# Exploring a minibinder interface on a MarR family regulator

The binder covers a largely helical surface of a bacterial DNA-binding transcriptional regulator from the MarR family. This surface includes a nonpolar stretch along one helix, the start of another helix, and neighbouring loops that carry charged residues.

Target sequence: MPDDPDLGALLAALFPRLIAMEEPILAAAGLSMWEYTIATELAAAEALSQVELSRRTRRDPTRLGKHLDELESRGLVSRERSADQRQRTVRLTRAGDKAYATAKRRIRAAEDELLAAELSAADVRRLRQLLTRLTRSSGSRKLGGAHPRDR

Starting binder, 66 residues: LESFVKRAYKRLKEEDPSAGNFFKYVARQKLPSGSRRDRKLIIEVARSLFKFLDIPDEEFERILRE

Backbone model:
């Protein structure tokens, strides 16, 4: 890119590197990309309805239900009937929380290592703060987890 | 490459419209150059999106071969 590249071009160049870094970490943790995304939302909110999870993850309800069935069968999430009866409340189990926390720590360390080749620790913190500000106004996936904010 | 871009876009949009839109943006920016580096980038962005969305690797490889 000989000229001053647009932000989208910069993000497109960075995105494959981040995914390639995350994939083996998630595989070792026994989590798919969608399962990690779901776990991220549950860790942040304690408990969520399936409707709210679908909104936050931007995953359609049918596919989300399949992910939750698989996570529940593995003992990583639990679902309880809500008193309001509209749908079940989903939360991480203790095992789910541990798997998520381990994966998150490893991904964050790998991100820091990747970025440290070019950026100081202070610059990395500032970058995360700026990207968080840019993404907090929508239902976009959060930075600092399994995926970069882009799109 | 153009055939690959069309098939990959269709599959990504079917899975997640936002991912499809991002791939379309990348392809629009890079496809006109014709360079091997930019063609490689288009393929690698698509591969990464397939992985990001948990689309099976065999689906990606099939589209790539065709």

All structures and binding effects here are computed predictions, with no experimental measurements behind them. Each variant is built on the best design so far, called the incumbent, and is compared with it. Replacements always refer to the binder.

## 1. What does S18A/E44L/F52L do to predicted affinity?

Predicted affinity holds about level, and the starting design remains the incumbent. In binder helix 2, A18 lacks the hydroxyl that lets serine hydrogen-bond to target R58. In helix 3, L44 rests against target P16, which the glutamate only grazes. Binder L52 keeps the phenylalanine's contacts with target F15 and I19, while trading R141 for L143. Added nonpolar contact may offset the lost bond.

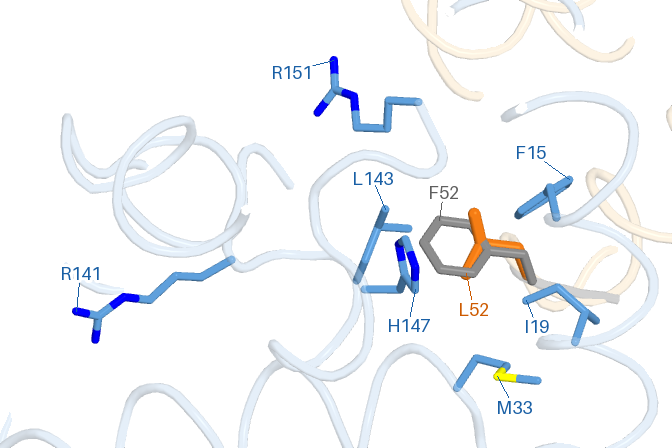
F52L is shown with the old side chain gray, the new one orange, and target residues including F15, I19, R141 and L143 blue. The close-ups each come from a single predicted structure, whose polar contacts are dashed; the text follows the consensus of the predictions, so the two can differ.

## 2. How does E15D/F22R fare?

This variant is far less likely to bind, by the model, and cannot be placed reliably on the target. In the incumbent, E15 of helix 1 forms salt bridges with target R59 and R63, and F22 of helix 2 covers target A12. Aspartate shortens the acidic side chain, while arginine brings charge to a nonpolar spot. Either could contribute.

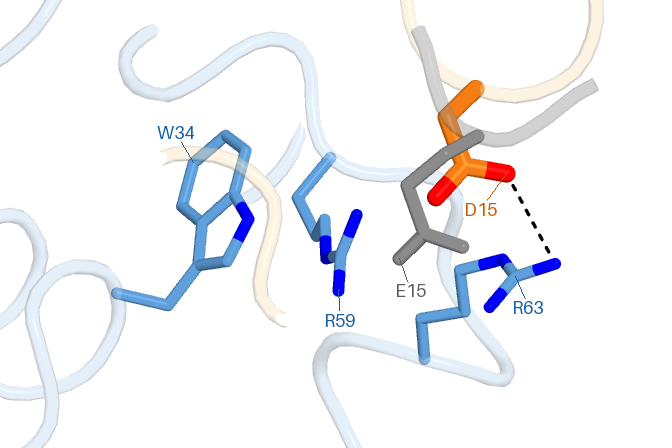
E15D appears beside target W34, R59 and R63.

## 3. What follows from S18R/S48G/F52M?

Predicted affinity is essentially unchanged, so the incumbent stays. Binder R18 lies against target R58, replacing a hydrogen bond with a meeting of positive charges. In helix 3, G48 only skims the target's F15/P16/I19 patch, where serine sits snugly. However, binder M52 still reaches target F15 and I19, and binder V45 gains contact with target P16. The gains and losses may cancel.

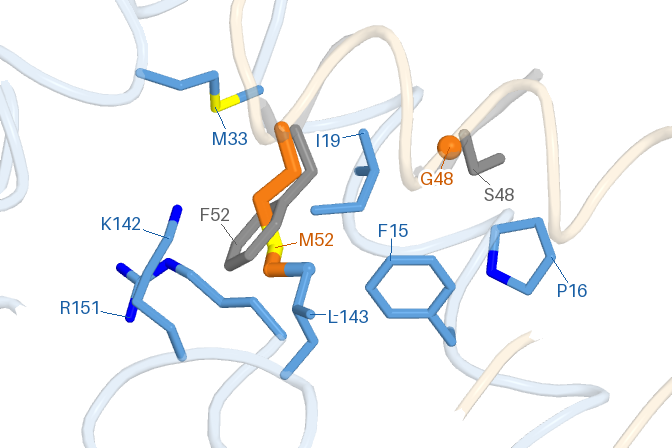
F52M and S48G are drawn with target residues including F15, P16, I19 and R151.

## 4. Does K30Y/D54G alter the prediction?

Predicted affinity falls, and the binder's position becomes uncertain. Its original K30, in helix 2, has no lasting contact with the target. Its D54, in the loop after helix 3, hydrogen-bonds to target S32 and to the backbone of M33 and W34. Aspartate suits the exposed backbone NH groups at the start of a helix, so its removal is the likelier cause.

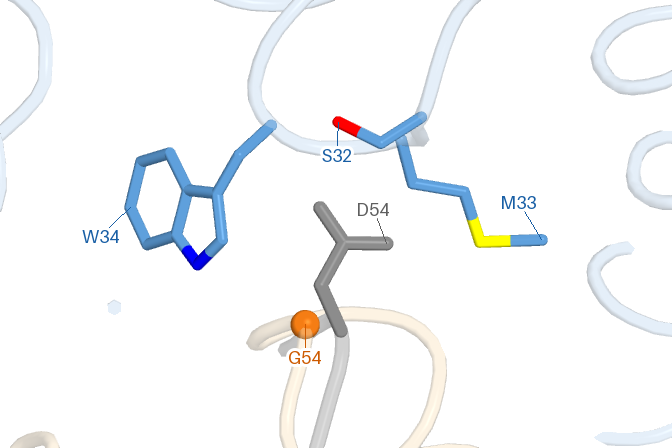
D54G is shown with target S32, M33 and W34.

## 5. What happens with V45E/F52S?

The model makes binding far less likely and offers no dependable arrangement of the complex. Both original residues project from binder helix 3, with V45 meeting target A12 and F52 meeting target F15, I19 and R141. Glutamate may be costly to bury against alanine, and serine may be too short to fill the phenylalanine's place.

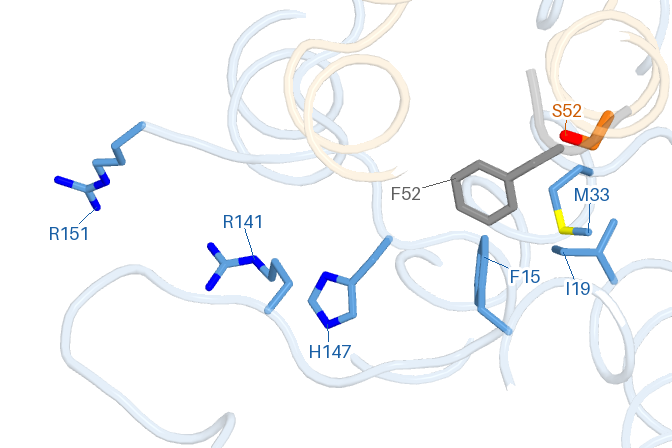
F52S appears with target residues including F15, I19 and R141.

## 6. How does V45Y/F52Y compare with the incumbent?

Predicted affinity falls sharply, and no trustworthy bound structure emerges. Tyrosine is much bulkier than binder V45 and may not fit against target A12. At binder position 52, it keeps the aromatic ring but adds a hydroxyl to a rigid side chain near target F15 and I19. Crowding is plausible at either site.

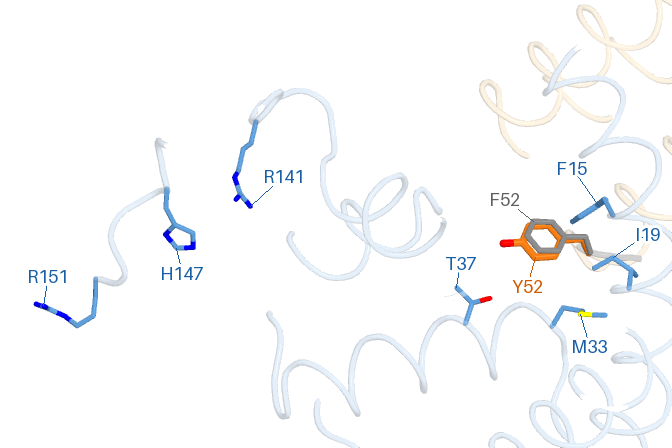
F52Y is drawn among target residues including F15, I19, M33 and T37.

## 7. What is the effect of K51R/F52R?

The design is less likely to bind, by the model, which leaves its placement unresolved. The incumbent's K51, in helix 3, lays its carbon chain against target I19 and forms a salt bridge with target E23. Arginine preserves that charge with a broader tip. At binder position 52, it introduces charge beside target F15, I19 and the positive R141, which seems the more disruptive change.

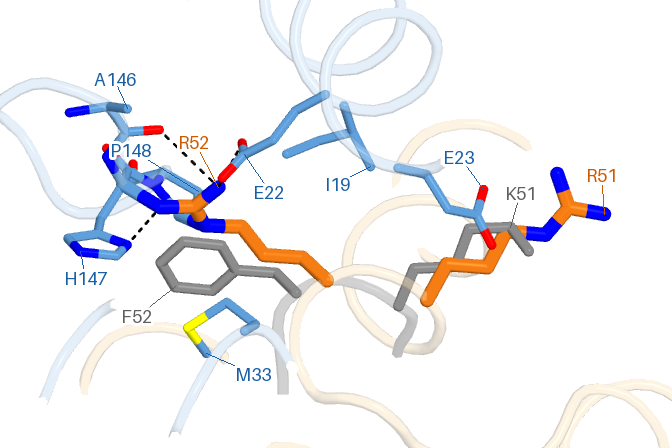
F52R and K51R are shown near target residues including I19, E22, E23 and M33.

## 8. Where does R37E/I63L leave the design?

Predicted affinity rises, and this variant becomes the incumbent. Binder positions 37, in helix 3, and 63, in helix 4, make no sustained contact with the target before or after replacement. The contacts therefore do not explain the gain, though an effect on the binder's fold or overall charge is possible.

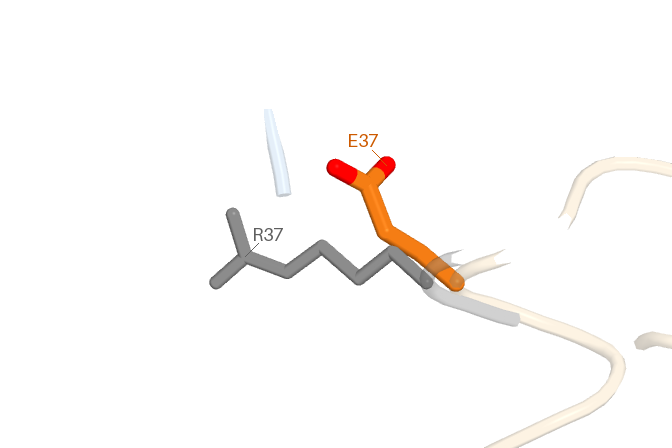
R37E is shown with no target residue close enough to be drawn.

## 9. What does the model make of E14Y/L49I?

It finds binding far less likely and cannot settle on a complex. The incumbent's E14, in helix 1, has a backbone hydrogen bond with target R63, and its L49, in helix 3, touches target F15. A backbone bond need not depend on the side chain. Isoleucine branches closer to the backbone than leucine and may disturb the fit of helix 3, but tyrosine's effect cannot be separated out.

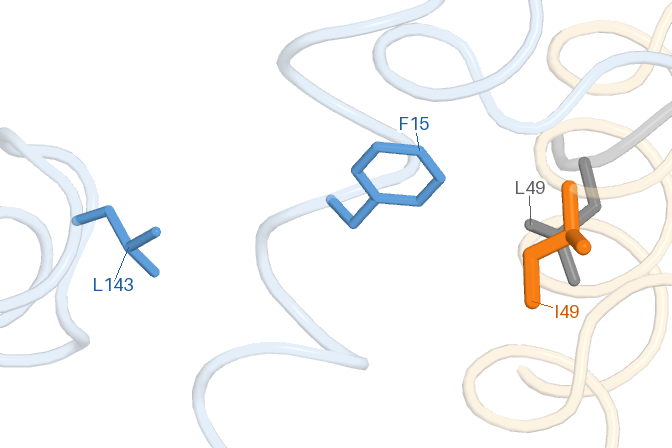
L49I appears beside target F15 and L143.

## 10. How does E14S/D54G turn out?

There is a large fall in predicted affinity. Binder S14 only brushes target R63, and the backbone bond there is gone. G54 gives up the binder's hydrogen bonds to target S32, M33 and W34. A new contact between binder F52 and target M33 apparently cannot make up for these polar losses.

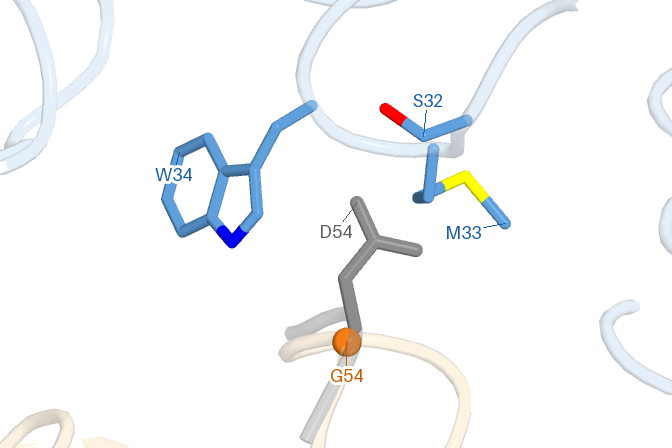
D54G is drawn next to target S32, M33 and W34.

## 11. What comes of S18Q/Q29K/S48A?

The variant is more likely to bind, by the model, and all three replacements carry forward. Binder Q18 keeps the hydrogen bond to target R58, lies along that residue, and adds a backbone-to-backbone bond with target G144. Also in helix 2, K29 turns a glancing contact with target D6 into a salt bridge.

Binder A48 retains serine's contacts with target F15, P16 and I19, and binder V45 now reaches P16 too. Alanine favors helices and has no hydroxyl to bury, so each replacement has a plausible share in the gain.

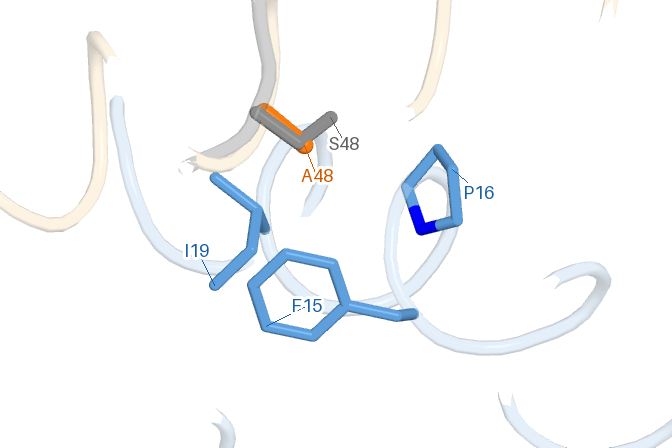
S48A is shown against target F15, P16 and I19.

## 12. How does the prediction respond to L1M/E14W/L41Q?

Predicted affinity rises, making this the incumbent. Binder W14 leans against target R63 in place of the earlier backbone bond, and an indole ring can pair favorably with arginine. Position 1, at the binder's tip, stays off the target, while Q41 in helix 3 drops leucine's faint contact with target A12 and A13. Binder E44 and V45 both lose touch with target P16. The tryptophan is the most visible candidate for the gain, but it is not tested alone.

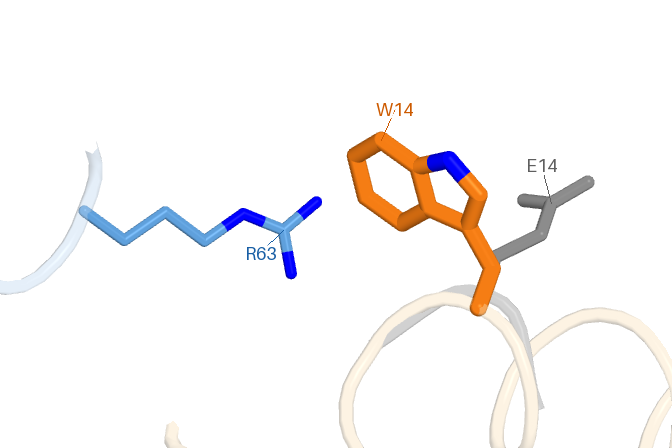
E14W appears with target R63.

## 13. What changes with L49I/L53W?

Binding becomes less likely, by the model. Binder I49 scarcely reaches target F15. At the end of helix 3, W53 still touches target W34 but loses the backbone hydrogen bond seen with leucine. The binder shifts, bringing its E15 to target R63 and its D16 to target R59, while its W14 leaves target R63 and its F22 leaves target A12. The altered side-chain shapes may seat helix 3 less well.

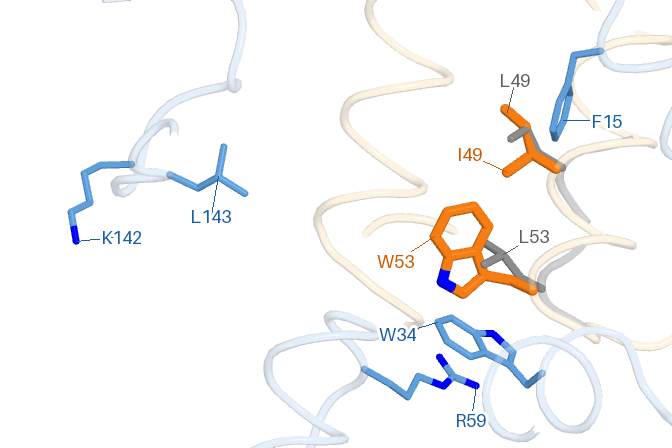
L53W and L49I are drawn with target residues including F15, W34 and R59.

## 14. What is the result of W14T/E15Y?

Predicted affinity falls steeply. Binder T14 loses the contact with target R63. Y15 touches target R59 and R63 and hydrogen-bonds to the latter, but cannot reproduce glutamate's salt bridge with R59. Binder R11 also ends up near the like-charged target R63, and the backbone bond of binder L53 moves from target W34 to R59. Poorer charge matching is a reasonable explanation.

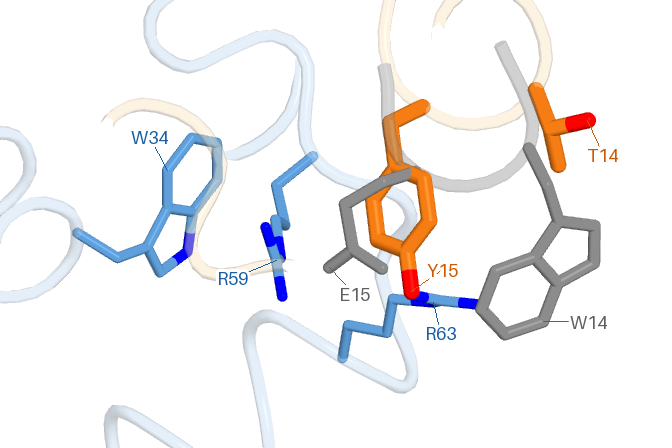
E15Y and W14T are shown beside target W34, R59 and R63.

## 15. How does E15D/Q18N/L49I perform?

By the model, it is far less likely to bind. Binder D15 forms salt bridges with target R59 and R63, where the incumbent's glutamate pairs with R59 alone, and binder I49 still meets target F15. The shorter N18 hardly reaches target R58, and binder K51 loses its nonpolar contact with target I19. These modest changes do not fully explain so large a decline.

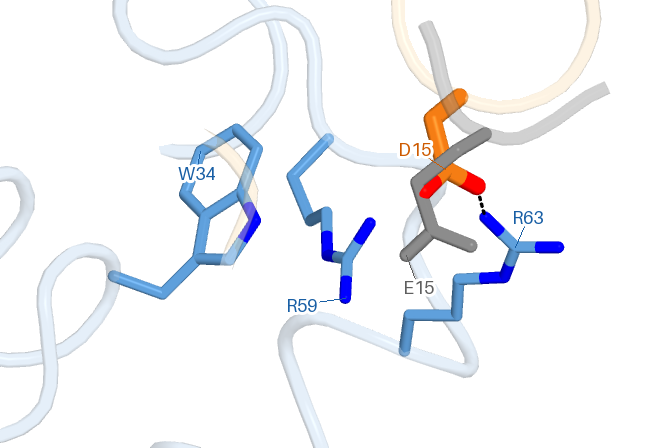
E15D is drawn with target W34, R59 and R63.

## 16. What does E15Q/A19T/L49Y bring?

Predicted affinity falls a long way, with no reliable placement for the binder. Q15 removes the charge that pairs with target R59. Y49 puts a larger ring where leucine meets target F15, and T19 adds a branched side chain at a helix 2 position with no stable target contact. Lost attraction, crowding or a disturbed fold could each play a part.

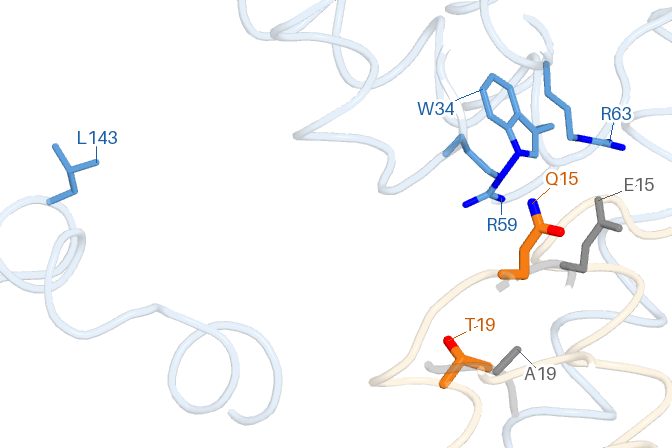
E15Q and A19T appear with target W34, R59, R63 and L143.

## 17. Does D16K/D54F change the outlook?

The model rates binding as far less likely and leaves the bound geometry in doubt. The incumbent's D16, in the loop after helix 1, only grazes target W34, but lysine there could be repelled by the target's nearby arginines. Binder F54 has no side-chain oxygen to accept hydrogen bonds from target S32, M33 and W34, which offers another explanation.

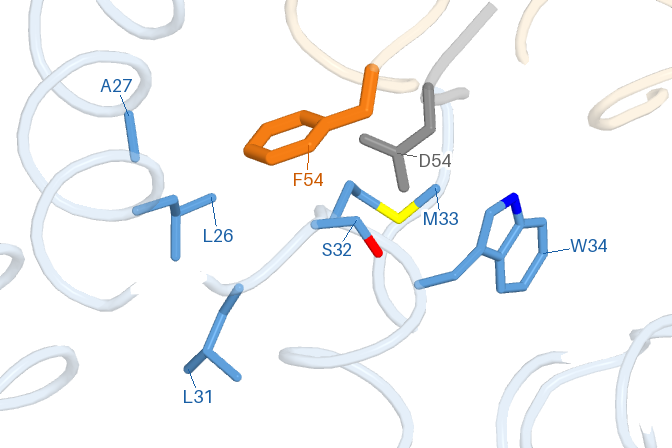
D54F is shown among target residues including L31, S32, M33 and W34.

## 18. What happens with F52Q/L53N?

Predicted affinity rises, and the variant takes over as incumbent. Binder Q52 keeps contact with target F15 and I19, presumably through its methylene groups, while letting go of L143. Binder N53 hydrogen-bonds to target W34, replacing leucine's nonpolar contact and backbone bond.

Elsewhere, binder D16, F22 and E44 settle against target W34, G144 and P16, respectively. Binder W14 no longer rests on target R63, nor binder D54 on target W34. Amides may suit this boundary between nonpolar and hydrogen-bonding surfaces, though neither replacement can be credited alone.

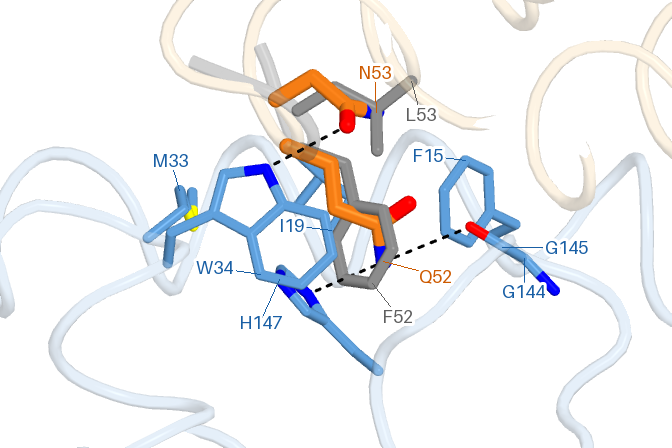
F52Q and L53N are drawn with target residues including F15, I19, M33 and W34.

## 19. How does E37A/Q52F/D54G fare?

It is less likely to bind, by the model, so the incumbent stands. Binder position 37 remains out of contact, and G54 loses the bonds to target S32, M33 and W34. The binder moves, with F52 meeting target M33 and W34 instead of F15 and I19. Binder F22 and K51 also slip off target G144 and I19, respectively. Losing the aspartate may be what lets the interface slide.

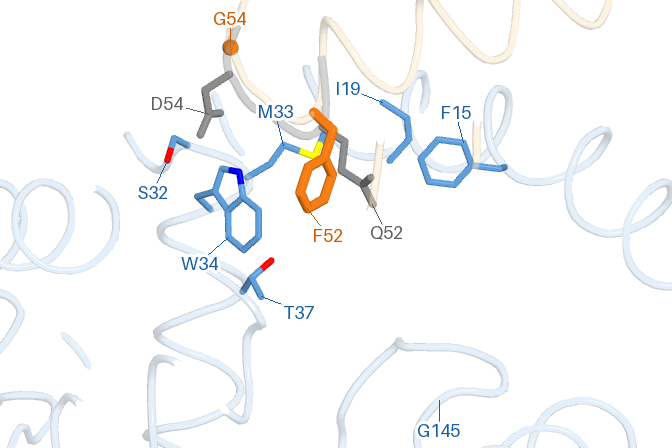
Q52F and D54G appear with target residues including F15, I19, S32, M33 and W34.

## The resulting design

Variant 18 is the best overall, with predicted affinity far above that of the start. It carries L1M/E14W/S18Q/Q29K/R37E/L41Q/S48A/F52Q/L53N/I63L, and its interface is modelled with confidence.

Final sequence: MESFVKRAYKRLKWEDPQAGNFFKYVARKKLPSGSREDRKQIIEVARALFKQNDIPDEEFERLLRE

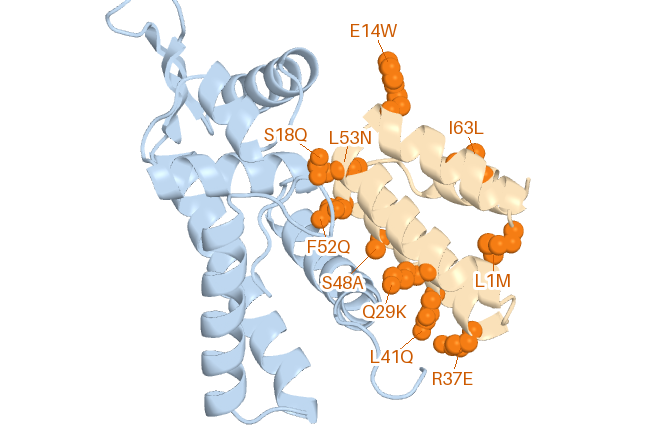
The whole final complex shows the target in pale blue and the binder in pale orange, with orange spheres for side chains that differ from the start.

## What this target wants from a binder

The predictions favor a close-fitting, mostly nonpolar centre. Binder F22, Y25, V45, A48 and L49 cover target G8, A12, F15, P16 and I19, with aromatic rings from helix 2 and aliphatic side chains from helix 3. Position 48 is small in every design tried. Binder position 52 need not be aromatic, since leucine, methionine and glutamine all reach target F15 and I19. The favored combination pairs Q52 with N53, which hydrogen-bonds to target W34.

Around that centre, the predictions favor matched polar partners. These are binder D54 at the target's S32/M33/W34 helix start, binder E15 at target R59 and R63, and binder lysines 29 and 51 at target D6 and E23, respectively. Binder Q18 is long enough to lie against target R58. Binder W14 ends with a backbone bond to target R63, so the value of its ring is uncertain.

The predictions argue against replacing binder E15, V45, L49 or D54. Predicted affinity falls in every variant that does so, even with changes as mild as E15D or L49I. Arginine at binder position 22, and serine, tyrosine or arginine at 52, also appear only in losing variants. All of these changes come with other replacements, so the repeated patterns deserve more weight than any single result.